The target is a TlpA family protein disulfide reductase from an Acidobacteriota bacterium, possibly a single domain of the protein. The site lies around its thioredoxin-like Trp-Cys-Pro-Pro-Cys motif and takes in neighbouring loops and helices.

Target sequence: MNDTESFPEVDEATHGVEPPVPKAARWQSRAIFVFALALGLLTVFYPRGNGTSLAPGGFLLDATGRPTTLGDHLTPVVLLHFWATWCPPCITEIPALERLAADFAGKPGFQVVMVAVDDELSKVQPFVGQQAFGVLYDPEWQVAHRYGTRKLPETHVLVNNQKIDSLRFIGATDWDNPEIRATLEQIIDRVAAGDELSEIVKDVKLDRKLLDSTS

Starting binder, a 70-residue minibinder: MRRRRDDDDDERFFRAYERALEWASDPARGRPPRRRLSPEERAELEELMSYPWSREDYRAYKEYLRRRRR

All structures are computed rather than measured, as is every judgement that a change strengthens, weakens or maintains binding. Each variant is made from, and compared with, the best design so far, called the parent sequence.

The binder's first helix initially meets target Pro88, Ile91, Thr92, Glu98 and Phe127, and its second helix also contacts the proline-rich motif. The following loop runs past target Lys151 and Leu152, and the third helix reaches Trp86, Asp118 and Trp141.

The first variant combines Pro52→Lys and Tyr58→Arg. Binder Pro52, in the loop, rests against target Lys151 and Thr214, while Tyr58, in the third helix, contacts Trp86 and Asp118. The variant is predicted to bind much more loosely than the parent sequence and cannot be placed reliably on the target. A lysine beside Lys151 may be repelled, and an aromatic contact with Trp86 is removed, but the two effects are not separated.

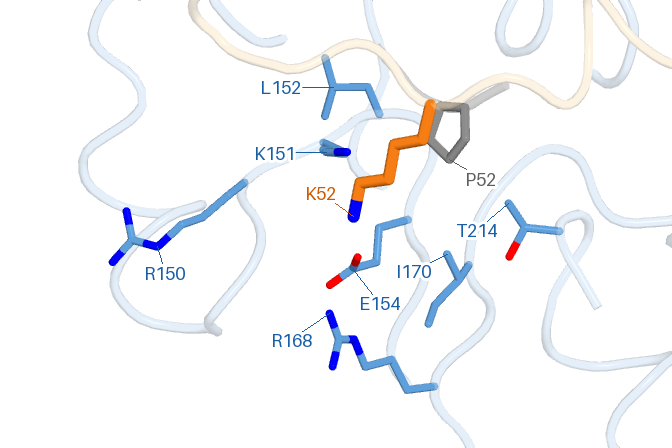
Pro52→Lys laid onto the parent pose near target Arg150, Lys151, Leu152 and Thr214, with the old side chain gray, the new one orange and target residues blue. Here and below, any dashes link polar atoms that lie close in one sampled model; the text counts only contacts that most of the models share.

The next pair is Tyr17→Asp and Met49→Asp. Binder Tyr17, in the first helix, hydrogen-bonds to the backbone of target Trp86 and touches Pro88; Met49, in the second, covers Pro88, Pro89 and Thr92. With these replacements, predicted binding goes down sharply, and no dependable pose emerges. Both put a carboxylate against a largely nonpolar surface, where shedding its water would probably go uncompensated.

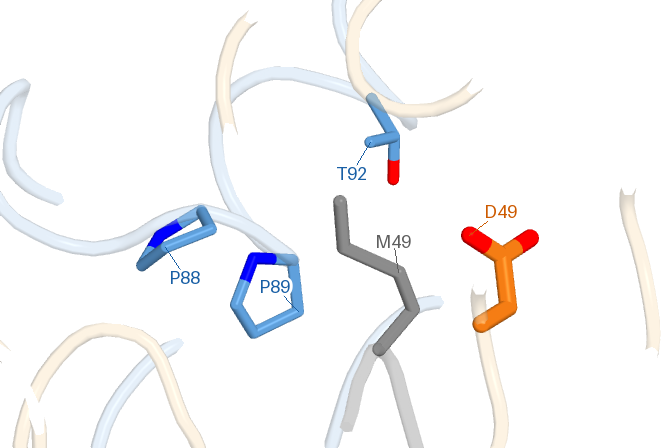
Met49→Asp laid onto the parent pose, with target Pro88, Pro89 and Thr92.

Met49→Arg is then paired with Trp53→Tyr. Like Met49, binder Trp53 lies against target Pro88 and Pro89, and its backbone forms a hydrogen bond from the loop to that of Leu152. Against the parent sequence, this variant is probably the weaker binder, and its placement is uncertain. Either the arginine's charge or the tyrosine's hydroxyl could be poorly accommodated beside the prolines.

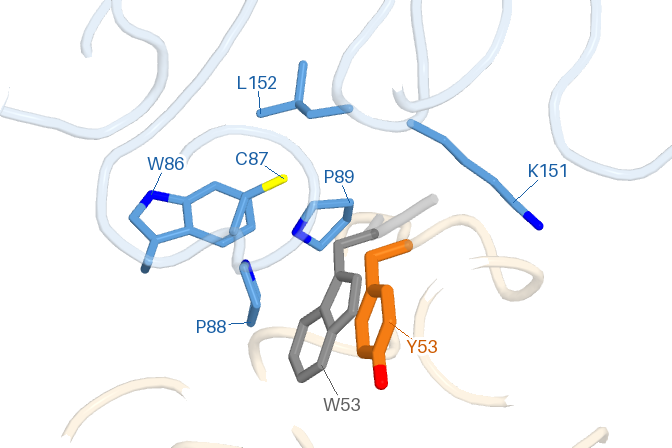
Trp53→Tyr laid onto the parent pose, with target Trp86, Cys87, Pro88, Pro89 and Leu152.

Met49→Leu alone changes the same second-helix contact with target Pro88, Pro89 and Thr92. Computed binding is essentially unchanged, and the parent sequence is kept. Leucine touches all three residues, while the contact with target Thr214 passes from binder Pro52 to Tyr51. The position appears to accept another nonpolar side chain of similar size.

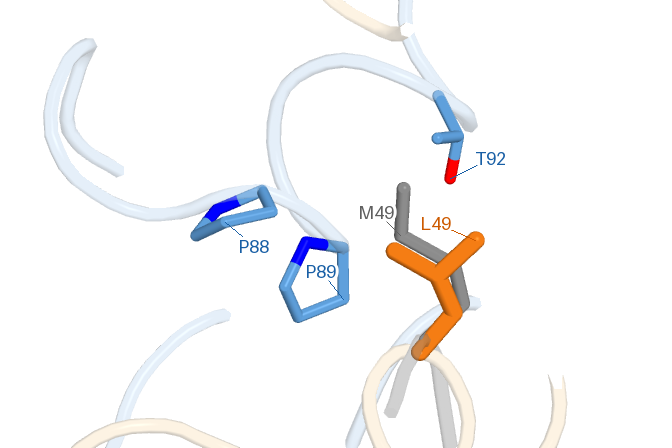
Met49→Leu, with target Pro88, Pro89 and Thr92.

Trp23→Asn and Ser25→Trp alter the binder's first helix, where Trp23 touches target Thr92 and Ser25 touches Phe127. The variant is expected to bind about as well as the parent sequence, which stays in place. Neither new residue keeps a steady contact with the target. The hydrogen bond from binder Tyr17 and the contact of Ala24 with target Ile91 also disappear, while binder Trp53 gains a contact with Trp86. These first-helix contacts may be individually modest, or their loss may be offset.

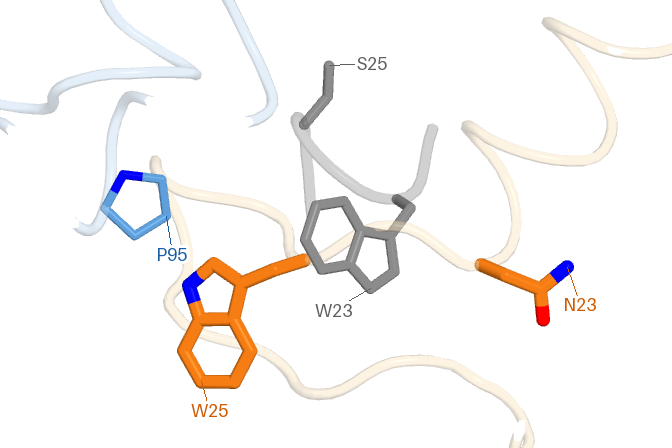
Ser25→Trp and Trp23→Asn, with the old binder laid onto the new pose and target Pro95 drawn.

Ala20→Glu is combined with Pro52→Asp. Binder Ala20 faces target Pro88 from the first helix, and Pro52 adjoins Lys151 and Thr214. These replacements lower predicted binding greatly and leave no trustworthy pose. Although aspartate could in principle pair with Lys151, removing proline may loosen the loop, and glutamate brings bulk and charge up against Pro88. Either could account for the loss.

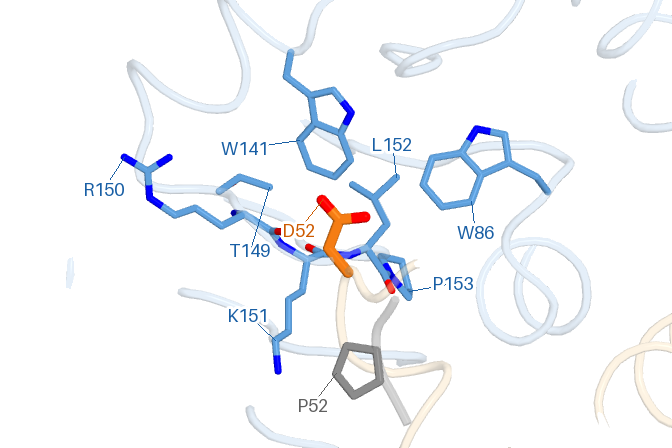
Pro52→Asp laid onto the parent pose, with target residues including Arg150, Lys151, Leu152 and Pro153.

Tyr17→Leu and Ala20→Trp change two binder residues that touch target Pro88, the tyrosine also bonding to the Trp86 backbone. This variant is probably a weaker binder than the parent sequence, and its position on the target is unresolved. Leucine cannot make the hydrogen bond, and tryptophan may be too large for the space alanine occupies. Nonpolar character by itself does not seem sufficient here.

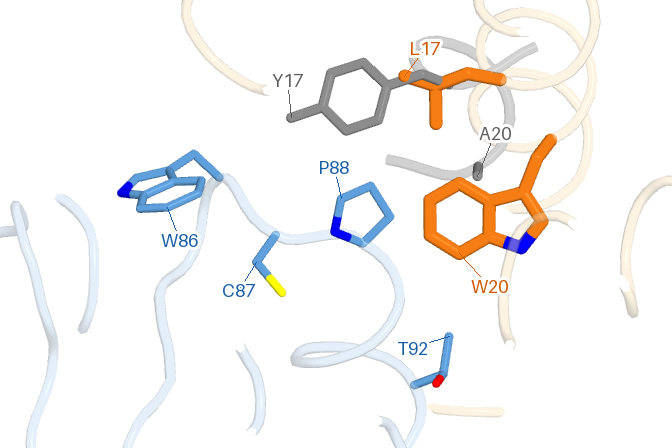
Tyr17→Leu and Ala20→Trp, with target Trp86, Cys87, Pro88 and Thr92.

Ser54→Thr and Arg55→Asp fall where the binder's loop enters the third helix. Ser54 contacts target Lys151, and Arg55 lies against Trp141. Modelled binding is greatly weakened, with no reliable arrangement of the two proteins. Aspartate lacks the long, cationic side chain that suits an indole ring and may be repelled by nearby target Glu140. Threonine's added branch could also crowd the loop.

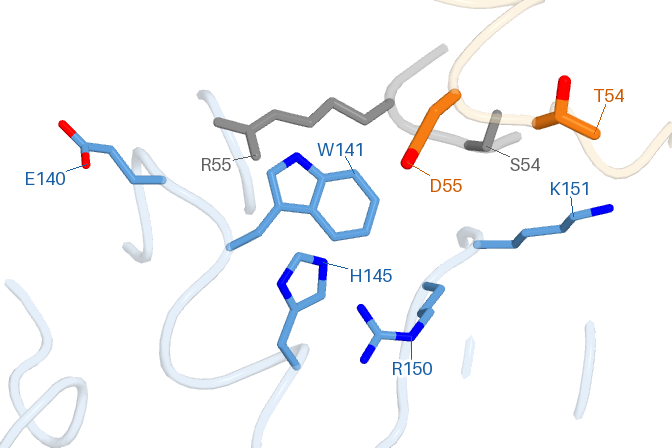
Arg55→Asp and Ser54→Thr laid onto the parent pose, with target Glu140, Trp141, His145, Arg150 and Lys151.

Met1→Glu changes the binder's N-terminal residue, which has no steady contact with the target. The variant is predicted to bind much like the parent sequence and is not carried forward. Glutamate makes no lasting contact either, consistent with a terminus that lies outside the interface.

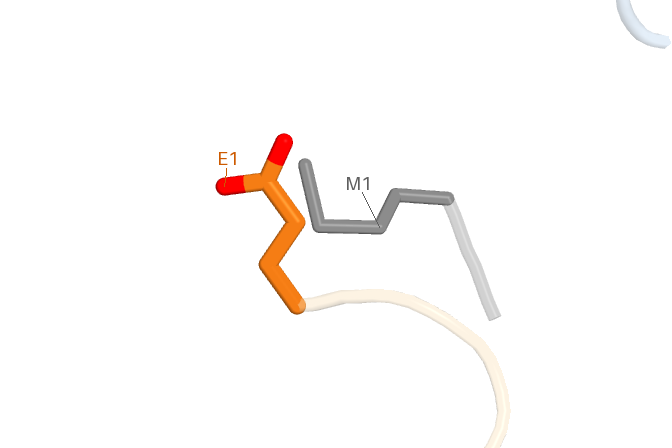
Met1→Glu, with the old binder laid onto the new pose and no target residue near enough to be drawn.

Arg2→Asp, at another terminal position without a steady contact, accompanies Arg55→Tyr, at the binder residue adjoining target Trp141. Expected binding goes down, and the pose becomes uncertain. Position 55 is the likelier cause because it is in the interface, and an aromatic ring may not substitute for arginine's positive charge there. The terminal charge reversal cannot be excluded.

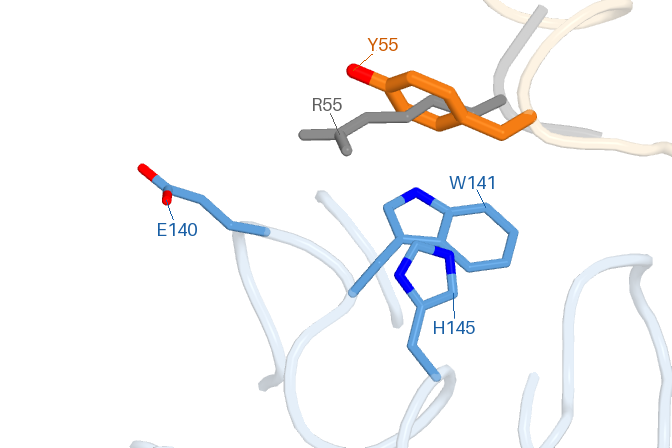
Arg55→Tyr, with target Glu140, Trp141 and His145.

Trp23→Ala shortens the first-helix side chain that touches target Thr92. Compared with the parent sequence, this is probably the weaker binder, and it cannot be positioned with confidence. The lost contact is an incomplete explanation, since the variant with Asn23 and Trp25 also lacks it without penalty. Tryptophan may help support the binder's own fold, with Trp25 compensating in that variant, but the contacts do not establish this.

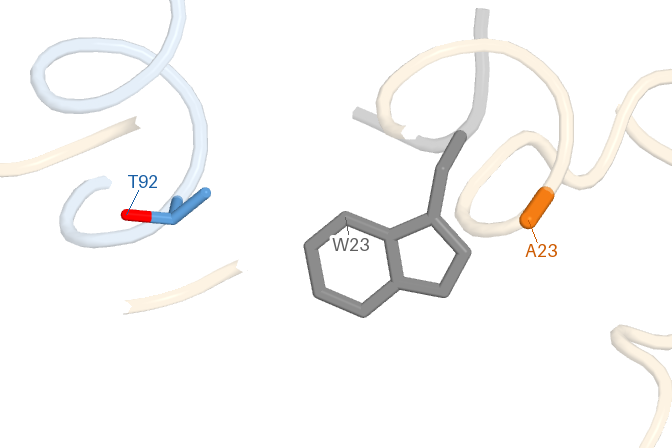
Trp23→Ala laid onto the parent pose, with target Thr92.

Trp53→Phe changes the binder loop residue that lies over target Pro88 and Pro89 and bonds through its backbone to Leu152. Computed binding is greatly improved, and this variant becomes the parent sequence. Phenylalanine keeps these interactions and adds a contact with target Cys87. The smaller, wholly nonpolar ring probably fits more closely against the motif. Tyrosine differs only by a hydroxyl, but its earlier result is confounded by Met49→Arg.

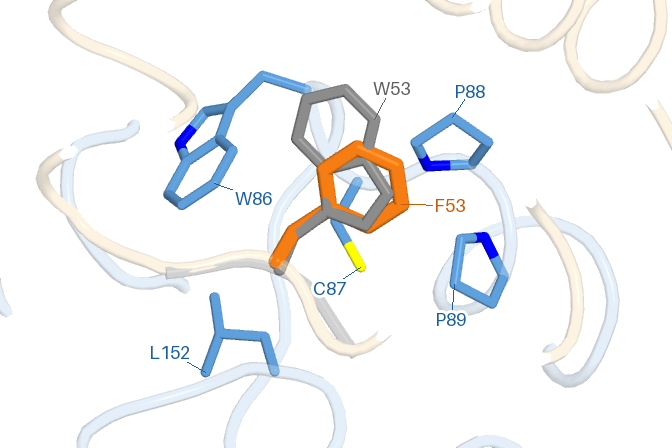
Trp53→Phe, with target Trp86, Cys87, Pro88, Pro89 and Leu152.

Ser54→Ile alters the adjacent binder residue, which touches target Lys151. The variant is predicted to bind far more loosely than the Phe53 parent sequence, and no credible pose is found. This single replacement shows that position 54 is sensitive in its own right. Isoleucine and the earlier threonine both branch at the β-carbon, suggesting that the turn into the third helix has little room for such side chains.

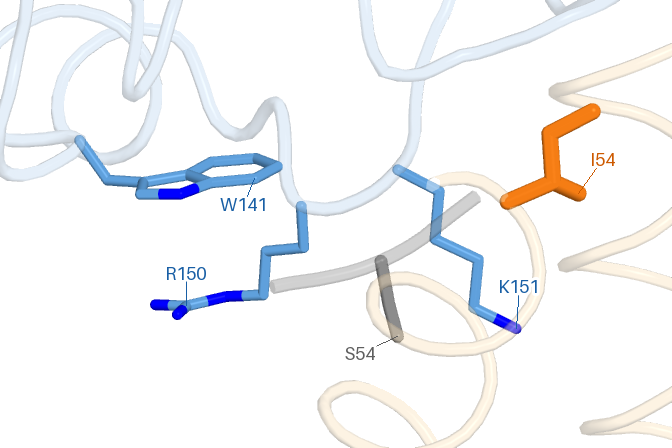
Ser54→Ile laid onto the parent pose, with target Trp141, Arg150 and Lys151.

Ala24→Leu and Pro27→Ile both lie in the binder's first helix, where Ala24 touches target Ile91 and Pro27 has no steady contact. With these replacements, predicted binding goes up, and both join Phe53 in the parent sequence. Leu24 spans target Pro88, Ile91 and Thr92, whereas Ile27 stays clear of the target. Binder Ala28 gains a contact with Phe127 and Arg29 with Pro126, while Trp23 loses Thr92. Leucine plausibly fills the nonpolar surface better, and removing proline may let the end of the helix settle differently, so neither replacement can take sole credit.

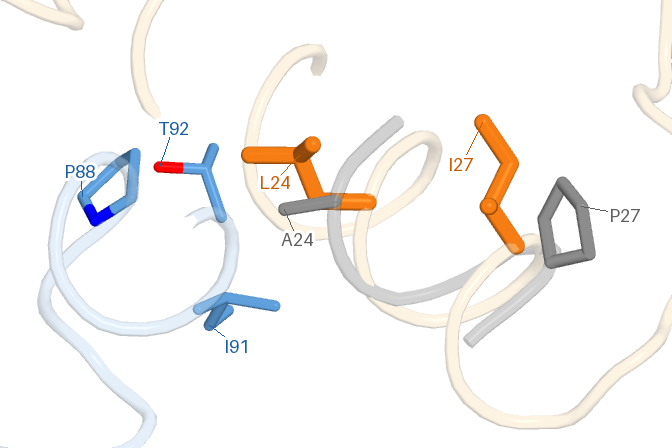
Ala24→Leu and Pro27→Ile, with target Pro88, Ile91 and Thr92.

Tyr58→Arg is next made alone, at the third-helix residue that contacts target Trp86 and Asp118. Against the updated parent sequence, this variant is probably the weaker binder. Arginine still touches Trp86 and forms a salt bridge with Asp118, but the binder shifts on the target. The ion pair apparently does not repay the loss of the tyrosine ring, perhaps because charged groups near the surface are already well solvated.

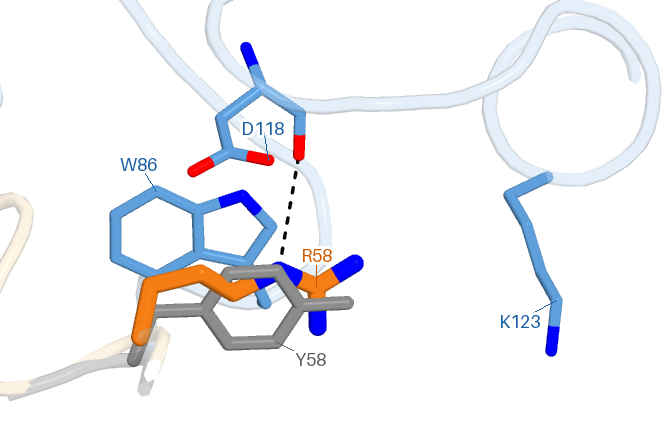
Tyr58→Arg, with target Trp86, Asp118 and Lys123.

Leu45→Ile, at a second-helix position with no steady target contact, is combined with Tyr58→Arg beside target Trp86 and Asp118. Modelled binding is greatly weakened. Arg58 touches both residues and forms the salt bridge, and Ile45 remains out of contact. Binder Leu24 loses target Ile91, while Arg29 gains Phe127. The drop exceeds that with Arg58 alone, possibly because the β-branched isoleucine disturbs the binder's helix.

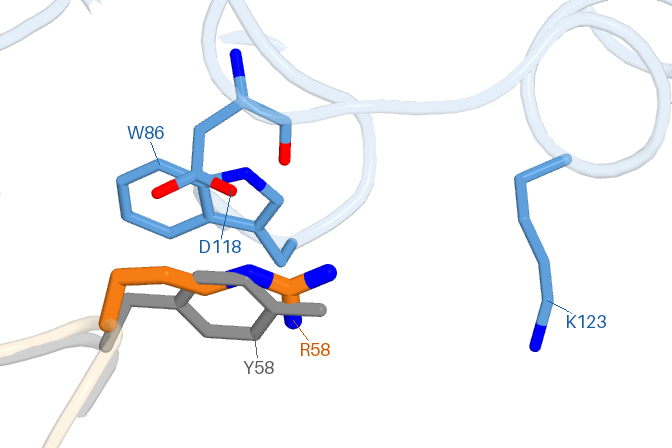
Tyr58→Arg in the variant carrying Leu45→Ile, with target Trp86, Asp118 and Lys123.

Ser25→Ala, at a binder residue touching target Phe127, is likewise paired with the Tyr58→Arg replacement at Trp86 and Asp118. The variant is expected to bind much more loosely than the parent sequence. The pose moves and Ala25 only grazes Phe127, although Arg58 keeps both neighbours and the salt bridge. The reduced contact does not readily explain the size of the loss, since the earlier Trp25 variant tolerates its absence.

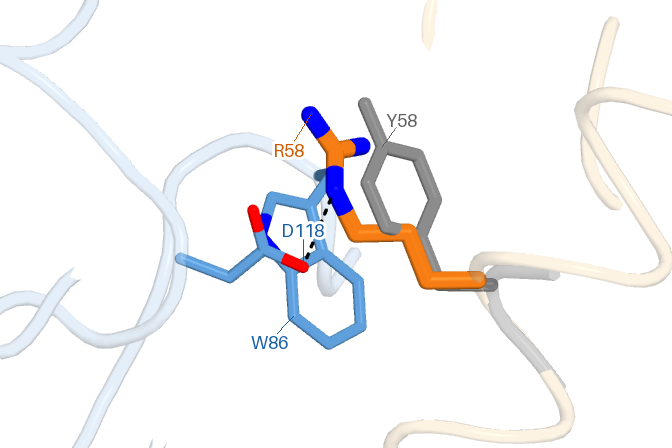
Tyr58→Arg in the variant carrying Ser25→Ala, with the old binder laid onto the new pose and target Trp86 and Asp118 drawn.

Glu46→Ala changes a second-helix residue with no steady target contact, again together with Tyr58→Arg beside target Trp86 and Asp118. Predicted binding goes down steeply. Arg58 retains both contacts and pairs with Asp118, and Ala46 does not engage the target. The binder shifts so that Phe53 gains Trp86, but Ala20 loses Pro88 and Leu24 loses Ile91. This partial withdrawal of the first helix may underlie the loss, although the role of Glu46 is unclear.

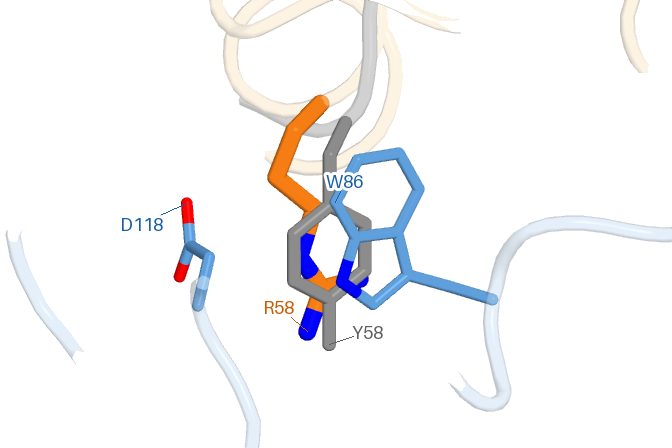
Tyr58→Arg in the variant carrying Glu46→Ala, with the old binder laid onto the new pose and target Trp86 and Asp118 drawn.

The best design overall carries Ala24→Leu, Pro27→Ile and Trp53→Phe. It is predicted to bind far better than the starting binder, and its interface is modelled with confidence.

Final sequence: MRRRRDDDDDERFFRAYERALEWLSDIARGRPPRRRLSPEERAELEELMSYPFSREDYRAYKEYLRRRRR

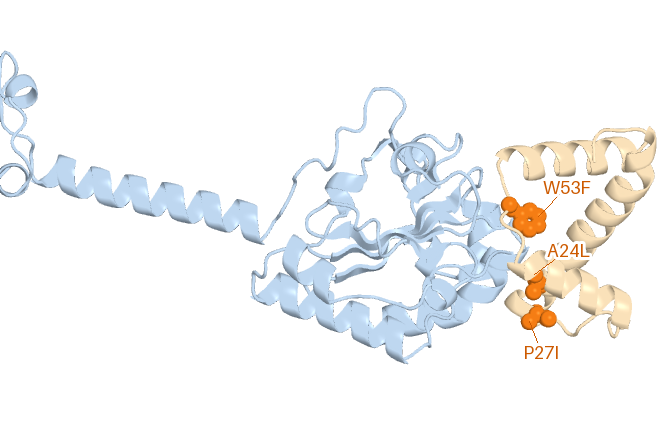
The whole final complex, with the target pale blue, the binder pale orange and the side chains that differ from the start shown as orange spheres.

For this target, the predictions favor close nonpolar coverage of the surface from Trp86 to Thr92. The clearest preference is for phenylalanine at binder position 53, against target Cys87, Pro88 and Pro89, with a backbone hydrogen bond to Leu152. Methionine or leucine suits position 49. In the binder's first helix, Tyr17, a small Ala20, Leu21 and Leu24 surround target Pro88, with Leu24 supported only in combination with Ile27. Binder Ser25, Ala28 and Arg29 extend the interface to target Phe127 and Pro126.

Elsewhere, the predictions favor keeping binder Pro52 and a small, unbranched Ser54 beside target Lys151, Arg55 against Trp141, and aromatic Tyr58 against Trp86 and Asp118. They argue against β-branched residues at position 54, alanine alone at position 23, and arginine at position 58, despite its salt bridge. On the less direct evidence of paired replacements, they also disfavor charges facing the target's two prolines, bulk at position 20, and replacing Pro52 or Arg55.